The starting design is an 89-residue minibinder that the prediction cannot seat with confidence on its target, a GGDEF domain-containing protein from a Flavobacteriales bacterium. No binding was measured; every structure and outcome here is computed.

Target sequence: MSEGLSTTGGGLVPWLDRAEVLAATVAQLRKDLNAPELQLPDPGDGAFESLRAQVLPVMEERHRQGQHALGVVLYRVDLPEAHAKRSMAAGGLPELAGQVVLRALQKVLTRMRYAALSGSE

Starting binder and first lead: MTAEEKAEKFFSLLEKALEIDEDDFSTELYNNLWAAYIDVFFNTEESKKVLEAKGSEIKEKIKKAEESGKSFLVEILKGFEYFLKLASQ

The predicted pose of the binder on its target:
Amino acid sequence: MSEGLSTTGGGLVPWLDRAEVLAATVAQLRKDLNAPELQLPDPGDGAFESLRAQVLPVMEERHRQGQHALGVVLYRVDLPEAHAKRSMAAGGLPELAGQVVLRALQKVLTRMRYAALSGSE
Amino acid sequence: MTAEEKAEKFFSLLEKALEIDEDDFSTELYNNLWAAYIDVFFNTEESKKVLEAKGSEIKEKIKKAEESGKSFLVEILKGFEYFLKLASQ
């Protein structure tokens, strides 16, 4: 049973309990981060933290390469600049990595819903 | 929560966000807004009916968000507008 997470990652994290959503989110992250090595975790309570932990070293490397390299990643992820700045201020690269995972999840959920509506159900 | 309650929660958070400069959004508010958006957006026919009833209000809020320079809110609201267009086909 997934718990509502309005106080941590918000209510988005429980959506990773669905295997198809989790798989699509990992695929989205692999594409956006150019990181085909990212591994699909088991669905459930630990999935978000597992993905964040895997994304973190990618973000750390791009940060070491410089602001341009980091900026390209944030552009590909489509994370608003203001939100990225607030994330860095709130918890550094670990927090930013979490927001990258959540943004990929947001994109997946939106795409899946549009596809369902376009297909007449 | 009912589809109506979920929609009211989303619009309440949206009104709060419209009162705050985008640069002042907390990470918590941002994530809560996304969660509420997805909760309403992903819930099926009940959500469609509630959002259709709020269609003109959505258009007004898009205009307000644009005038305030809140590109994130514009993105969300246009997503709902497009959702309603698809659902009516």
């Amino acid at each position: 049973m997934s718990e509502g997470l309005s106080t941590t990652g918000g209510g988005l994290v429980p959506w990773l309990d669905r295997a198809e959503v989790l798989a699509a989110t990992v695929a989205q992250l692999r594409k956006d981060l150019n990181a085909p090595e990212l591994q699909l975790p088991d669905p459930g309570d630990g999935a978000f933290e597992s993905l964040r932990a895997q994304v973190l070293p990618v973000m750390e490397e791009r940060h070491r390469q410089g602001q341009h390299a980091l900026g390209v990643v944030l552009y590909r992820v489509d994370l608003p600049e203001a939100h990225a700045k607030r994330s860095m201020a709130a918890g550094g690269l670990p927090e930013l990595a979490g927001q990258v995972v959540l943004r990929a999840l947001q994109k997946v959920l939106t795409r899946m819903r549009y596809a369902a509506l376009s297909g007449s159900e | 929560m009912t589809a109506e309650e979920k929609a009211e929660k989303f619009f309440s958070l949206l009104e709060k966000a419209l009162e705050i400069d985008e640069d002042d959004f907390s990470t918590e508010l941002y994530n809560n807004l996304w969660a509420a958006y997805i909760d309403v957006f992903f819930n099926t026919e009940e959500s469609k009916k509630v959002l259709e009833a709020k269609g003109s209000e959505i258009k007004e809020k898009i205009k307000k968000a644009e005038e305030s320079g809140k590109s994130f809110l514009v993105e969300i609201l246009k997503g709902f507008e497009y959702f309603l267009k698809l659902a009516s086909q």

## Candidate 1: Phe25Ile

Phe25Ile probably leaves the binder holding the target more tightly, according to the prediction. A credible pose appears, with the backbone of this loop residue hydrogen-bonded to target Arg86. Since the bond uses the backbone, isoleucine may help indirectly by shaping the loop. This becomes the current lead.

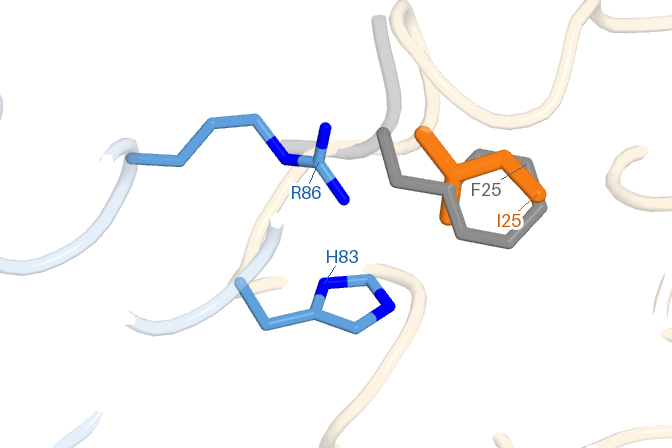
Phe25Ile with target His83 and Arg86, showing the old side chain in gray, the new in orange and target residues in blue. Throughout, dashed lines are the polar contacts of just the one model drawn; the discussion ignores those that don't recur across predictions.

## Candidate 2: Trp34Asp/Ile38Val

The predicted verdict on Trp34Asp/Ile38Val is a severely impaired binder. In the lead's helix 2, Trp34 rests against target Gln106, and Ile38 against target Leu12, Trp15 and Leu109. With both shortened, no reliable pose remains. Lost nonpolar surface is a likely cause, though neither mutation can be singled out.

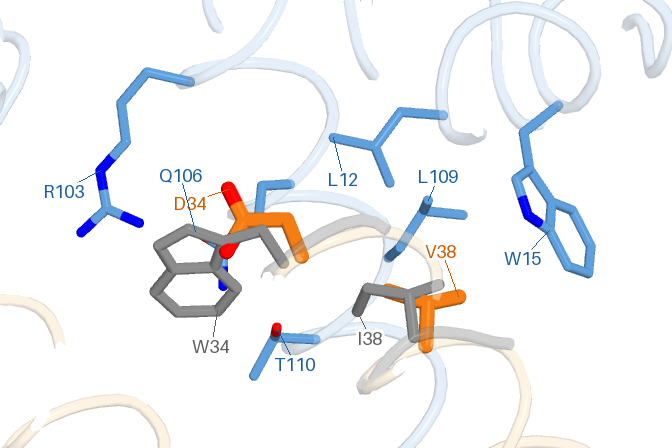
Trp34Asp/Ile38Val with target Leu12, Trp15, Arg103, Gln106, Leu109 and Thr110.

## Candidate 3: Trp34Leu

For Trp34Leu, we'd expect weaker binding than the current lead's. The ring that lay against target Gln106 is gone, and the pose again becomes uncertain. Hydrophobic character alone seems insufficient here.

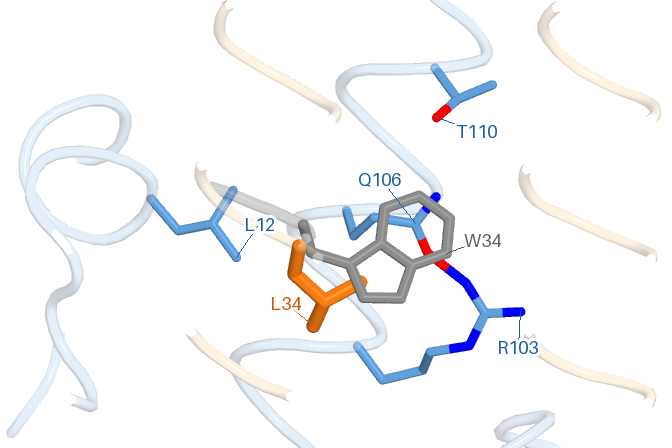
Trp34Leu with target Leu12, Arg103, Gln106 and Thr110.

## Candidate 4: Phe41Met

Phe41Met in the binder greatly strengthens predicted binding. This helix 2 position keeps its packing and backbone hydrogen bond with target Arg113 but gives up target Tyr114, while binder Phe83 gains contact with both. Flexible methionine may let its neighbors settle better than a rigid ring does. This is the new lead.

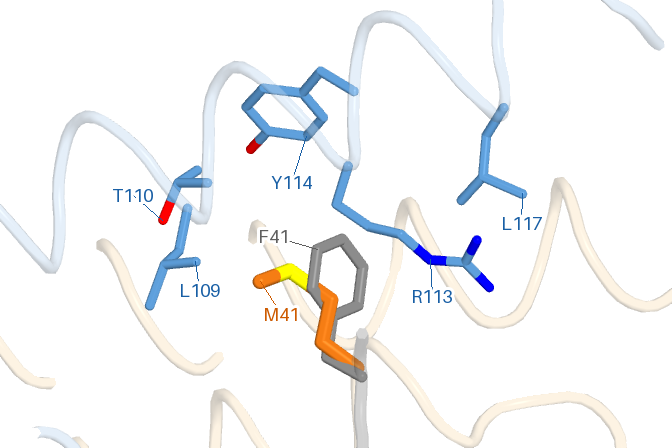
Phe41Met with target Leu109, Thr110, Arg113, Tyr114 and Leu117.

## Candidate 5: Asn31Met

All told, Asn31Met is predicted to bind far more weakly. On helix 2, asparagine hydrogen-bonds to the backbone of target Thr7; methionine instead lies against target Leu12, Gln99 and Leu102. Added packing apparently cannot replace a compact polar side chain.

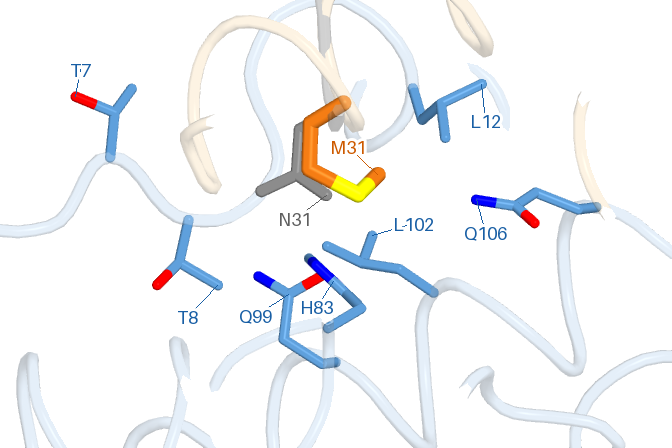
Asn31Met with target residues including Thr7, Leu12, Gln99 and Leu102.

## Candidate 6: Asp23Glu/Thr27Asn

Here we assess Asp23Glu/Thr27Asn, whose computed binding is weaker than the lead's. Binder loop position 23 keeps its backbone hydrogen bond to target Arg86. Position 27, on helix 2, leaves target His83 to touch Arg86 and hydrogen-bond to Ser87. That exchange may be costly, but the pair does not isolate it.

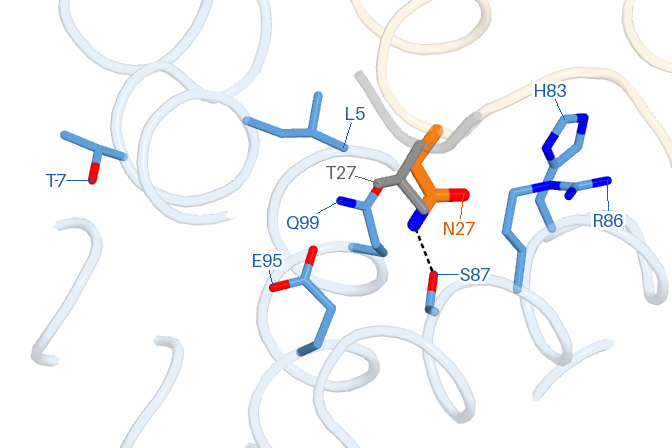
Thr27Asn with target residues including His83, Arg86 and Ser87.

## Candidate 7: Tyr37Met/Tyr82Leu

Tyr37Met/Tyr82Leu is expected to leave the binder gripping the target more tightly. On helix 2, Tyr37 has no lasting contact, and methionine only grazes target Thr110. On helix 4, leucine meets target Tyr114 as tyrosine did.

Elsewhere, binder Trp34 gains target Arg103, binder Ala35 shifts from target Gly11 to Gly10, binder Ile38 trades target Trp15 for Gln106, and binder Phe83 loses target Arg113. The benefit may lie in this resettling, with neither mutation separately credited. Both pass into the new lead.

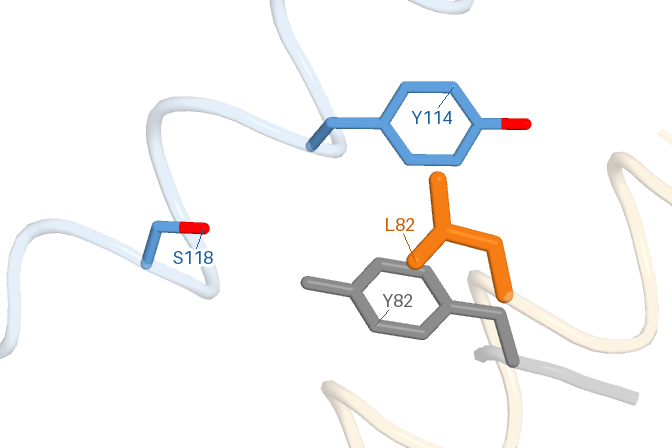
Tyr82Leu with target Tyr114 and Ser118.

## Candidate 8: Leu82Val

The computed verdict on Leu82Val is an equivalent binder. Valine still reaches target Tyr114, suggesting that a smaller aliphatic group suffices. The current lead keeps leucine.

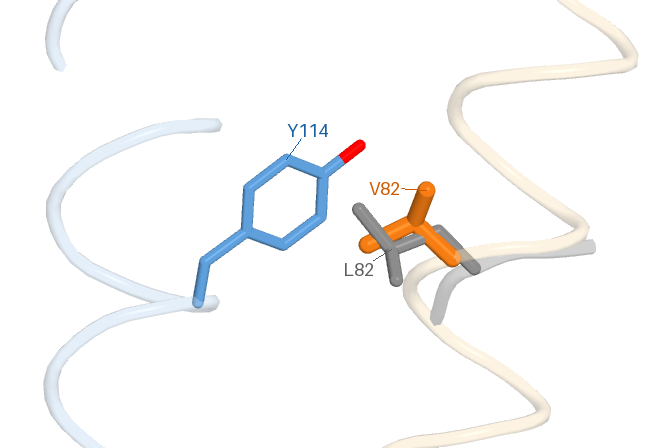
Leu82Val with target Tyr114.

## Candidate 9: Met41Asp

For Met41Asp, we'd expect much weaker binding than the lead's. Methionine nestles against target Thr110, Arg113 and Tyr114, with a backbone hydrogen bond to Arg113; aspartate holds no stable contact. Although an acid might seem a natural partner for arginine, it is probably too short and polar to fill this space.

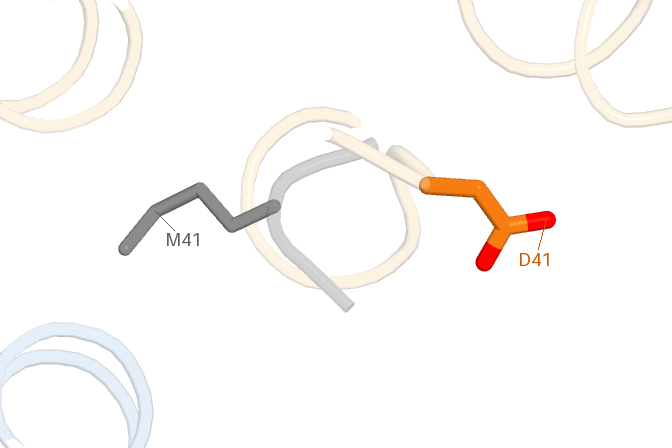
Met41Asp, with the old binder laid onto the new pose and no target residue near enough to draw.

## Candidate 10: Glu22Asn/Ile38Val

Glu22Asn/Ile38Val in the binder weakens modelled binding. Loop position 22 loses a faint contact with target Ala82. At position 38, valine keeps target Leu12 and Leu109 and gains Trp15, but loses Gln106 and Thr110. Isoleucine's extra reach may matter, although valine is not tested alone.

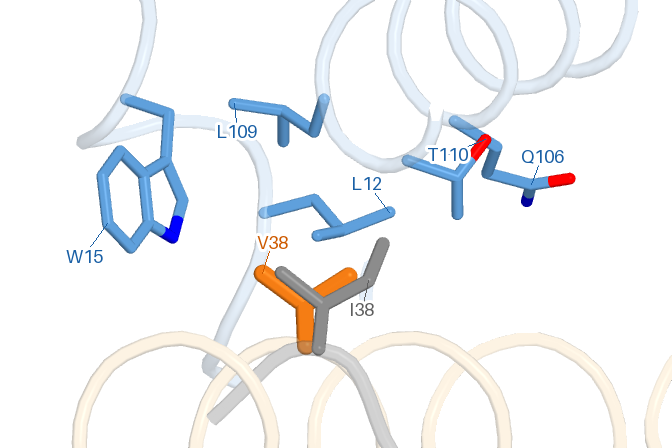
Ile38Val with target Leu12, Trp15, Gln106, Leu109 and Thr110.

## Candidate 11: Ser26Trp

Overall, Ser26Trp is predicted to bind much more weakly. The loop serine only brushes target Arg86, whereas tryptophan presses against it. However, binder Ile25 loses its backbone hydrogen bond to that arginine, and binder Trp34 loses target Arg103. The bulky ring plausibly disturbs how the loop sits.

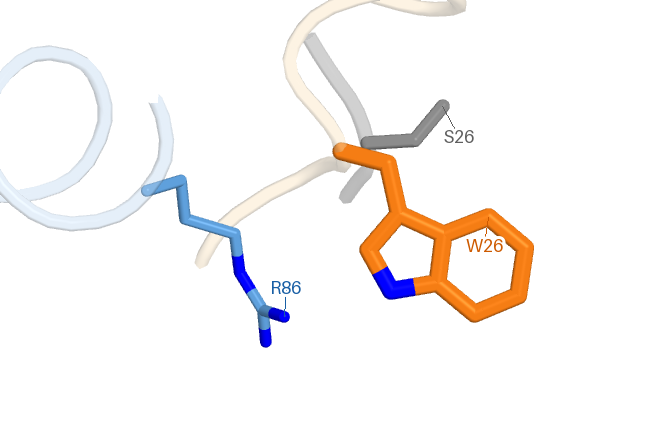
Ser26Trp with target Arg86.

## Candidate 12: Trp34Gln

The variant assessed here is Trp34Gln, and its predicted binding falls far below the lead's. Glutamine retains target Gln106 but loses Arg103, and binder Ile38 and Met41 also shed packing. Taken with the leucine result, this suggests that the site needs tryptophan's broad, flat ring, which can lie along the carbon chains of polar residues.

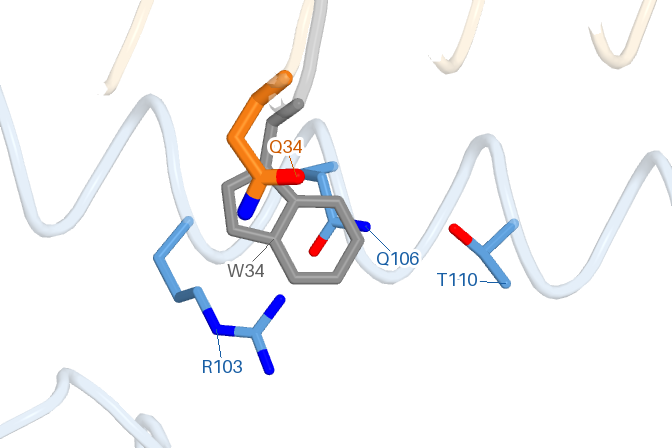
Trp34Gln with target Arg103, Gln106 and Thr110.

## Candidate 13: Leu86Val

By the prediction, Leu86Val probably loosens binding. On helix 4, leucine spans target Tyr114 and Leu117, while valine reaches only Tyr114. Binder Ile38 also loses target Gln106 and Thr110. The same shortening is tolerated at binder position 82, so length seems to matter where it secures another partner.

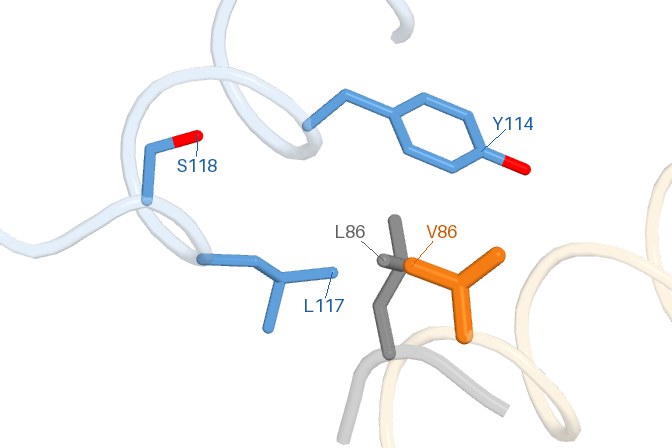
Leu86Val with target Tyr114, Leu117 and Ser118.

## Candidate 14: Ser26Glu

For Ser26Glu, the predicted verdict is a binder equivalent to the lead. Like serine, glutamate merely skims target Arg86, forming no salt bridge. Unlike tryptophan, it leaves the neighboring backbone hydrogen bond intact, which may explain the tolerance. Serine stays.

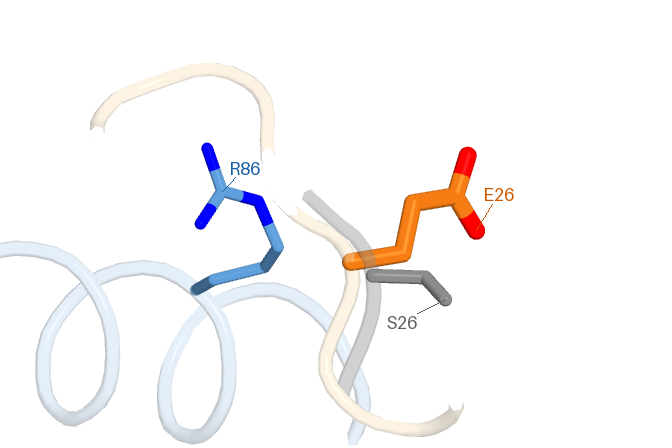
Ser26Glu with target Arg86.

## Candidate 15: Thr27Asn

For Thr27Asn alone, we'd expect weaker binding than the current lead's. Threonine sits against target His83 and Gln99. Asparagine keeps the His83 packing and hydrogen-bonds to target His83 and Ser87, but loses Gln99. The new bonds may not repay the cost of stripping water from an amide.

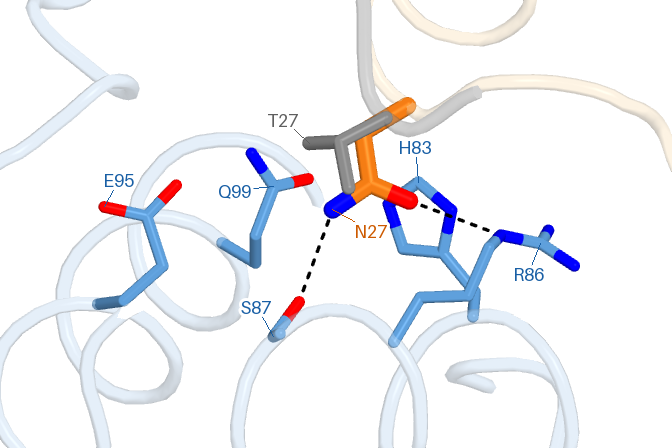
Thr27Asn with target His83, Arg86, Ser87, Glu95 and Gln99.

## Candidate 16: Thr27Asp

Thr27Asp in the binder sharply weakens predicted binding. Aspartate forms a salt bridge with target Arg86, hydrogen-bonds to Ser87 and still touches Gln99. Yet it leaves target His83 and approaches the negative Glu95. Repulsion may compound the loss of threonine's fit already suggested by asparagine.

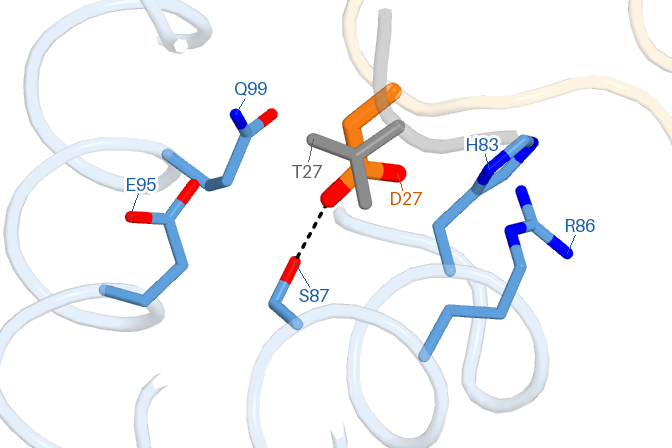
Thr27Asp with target His83, Arg86, Ser87, Glu95 and Gln99.

## Candidate 17: Phe72Tyr

All told, Phe72Tyr is predicted to bind about as well as the lead. On helix 4, tyrosine turns a glancing contact with target Pro80 into fuller packing, without evident benefit. Phenylalanine stays.

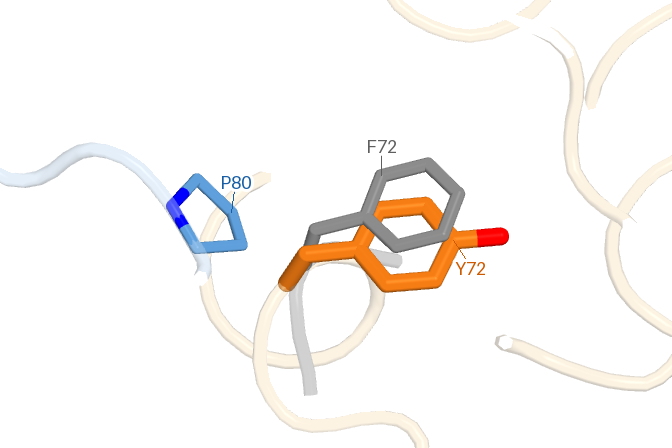
Phe72Tyr with target Pro80.

## What the target wants

The best design is candidate 7, carrying Phe25Ile/Tyr37Met/Phe41Met/Tyr82Leu. It is placed confidently on the target and is predicted to bind far better than the start.

Final sequence: MTAEEKAEKFFSLLEKALEIDEDDISTELYNNLWAAMIDVMFNTEESKKVLEAKGSEIKEKIKKAEESGKSFLVEILKGFELFLKLASQ

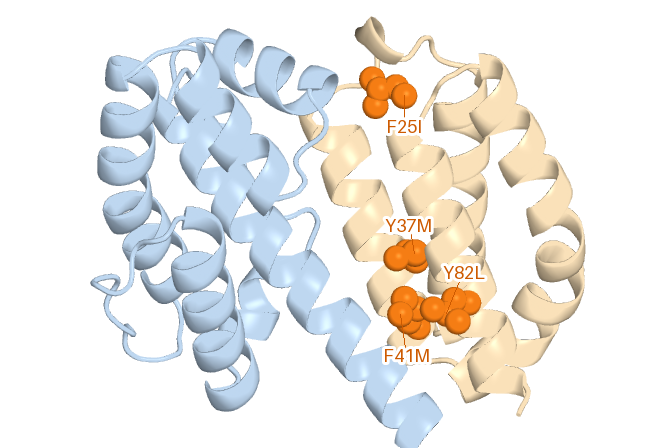
The whole final complex, with the target in pale blue, the binder in pale orange and the side chains that differ from the start as orange spheres.

The predictions favor an interface carried by binder helix 2. They prefer the broad ring of Trp34 against target Arg103 and Gln106, and flexible, nonpolar Met41 against target Thr110, Arg113 and Tyr114. Between them, binder Ile38 covers target Leu12 and Leu109, though its support comes only from paired mutations. Earlier in the helix, compact Thr27 fits against target His83 and Gln99, and polar Asn31 hydrogen-bonds to that glutamine.

On binder helix 4, the predictions favor leucine's reach at position 86 and accept leucine or valine at 82, both facing target Tyr114. Position 72 takes phenylalanine or tyrosine. In the binder loop, they favor isoleucine over phenylalanine at 25, with the backbones of positions 23 and 25 bonded to target Arg86.

The binder changes they disfavor are smaller residues at 34 and 86, aspartate at 27 or 41, asparagine at 27, methionine at 31 and a bulky ring at 26. An added contact seems a poor bargain when it displaces one that already fits.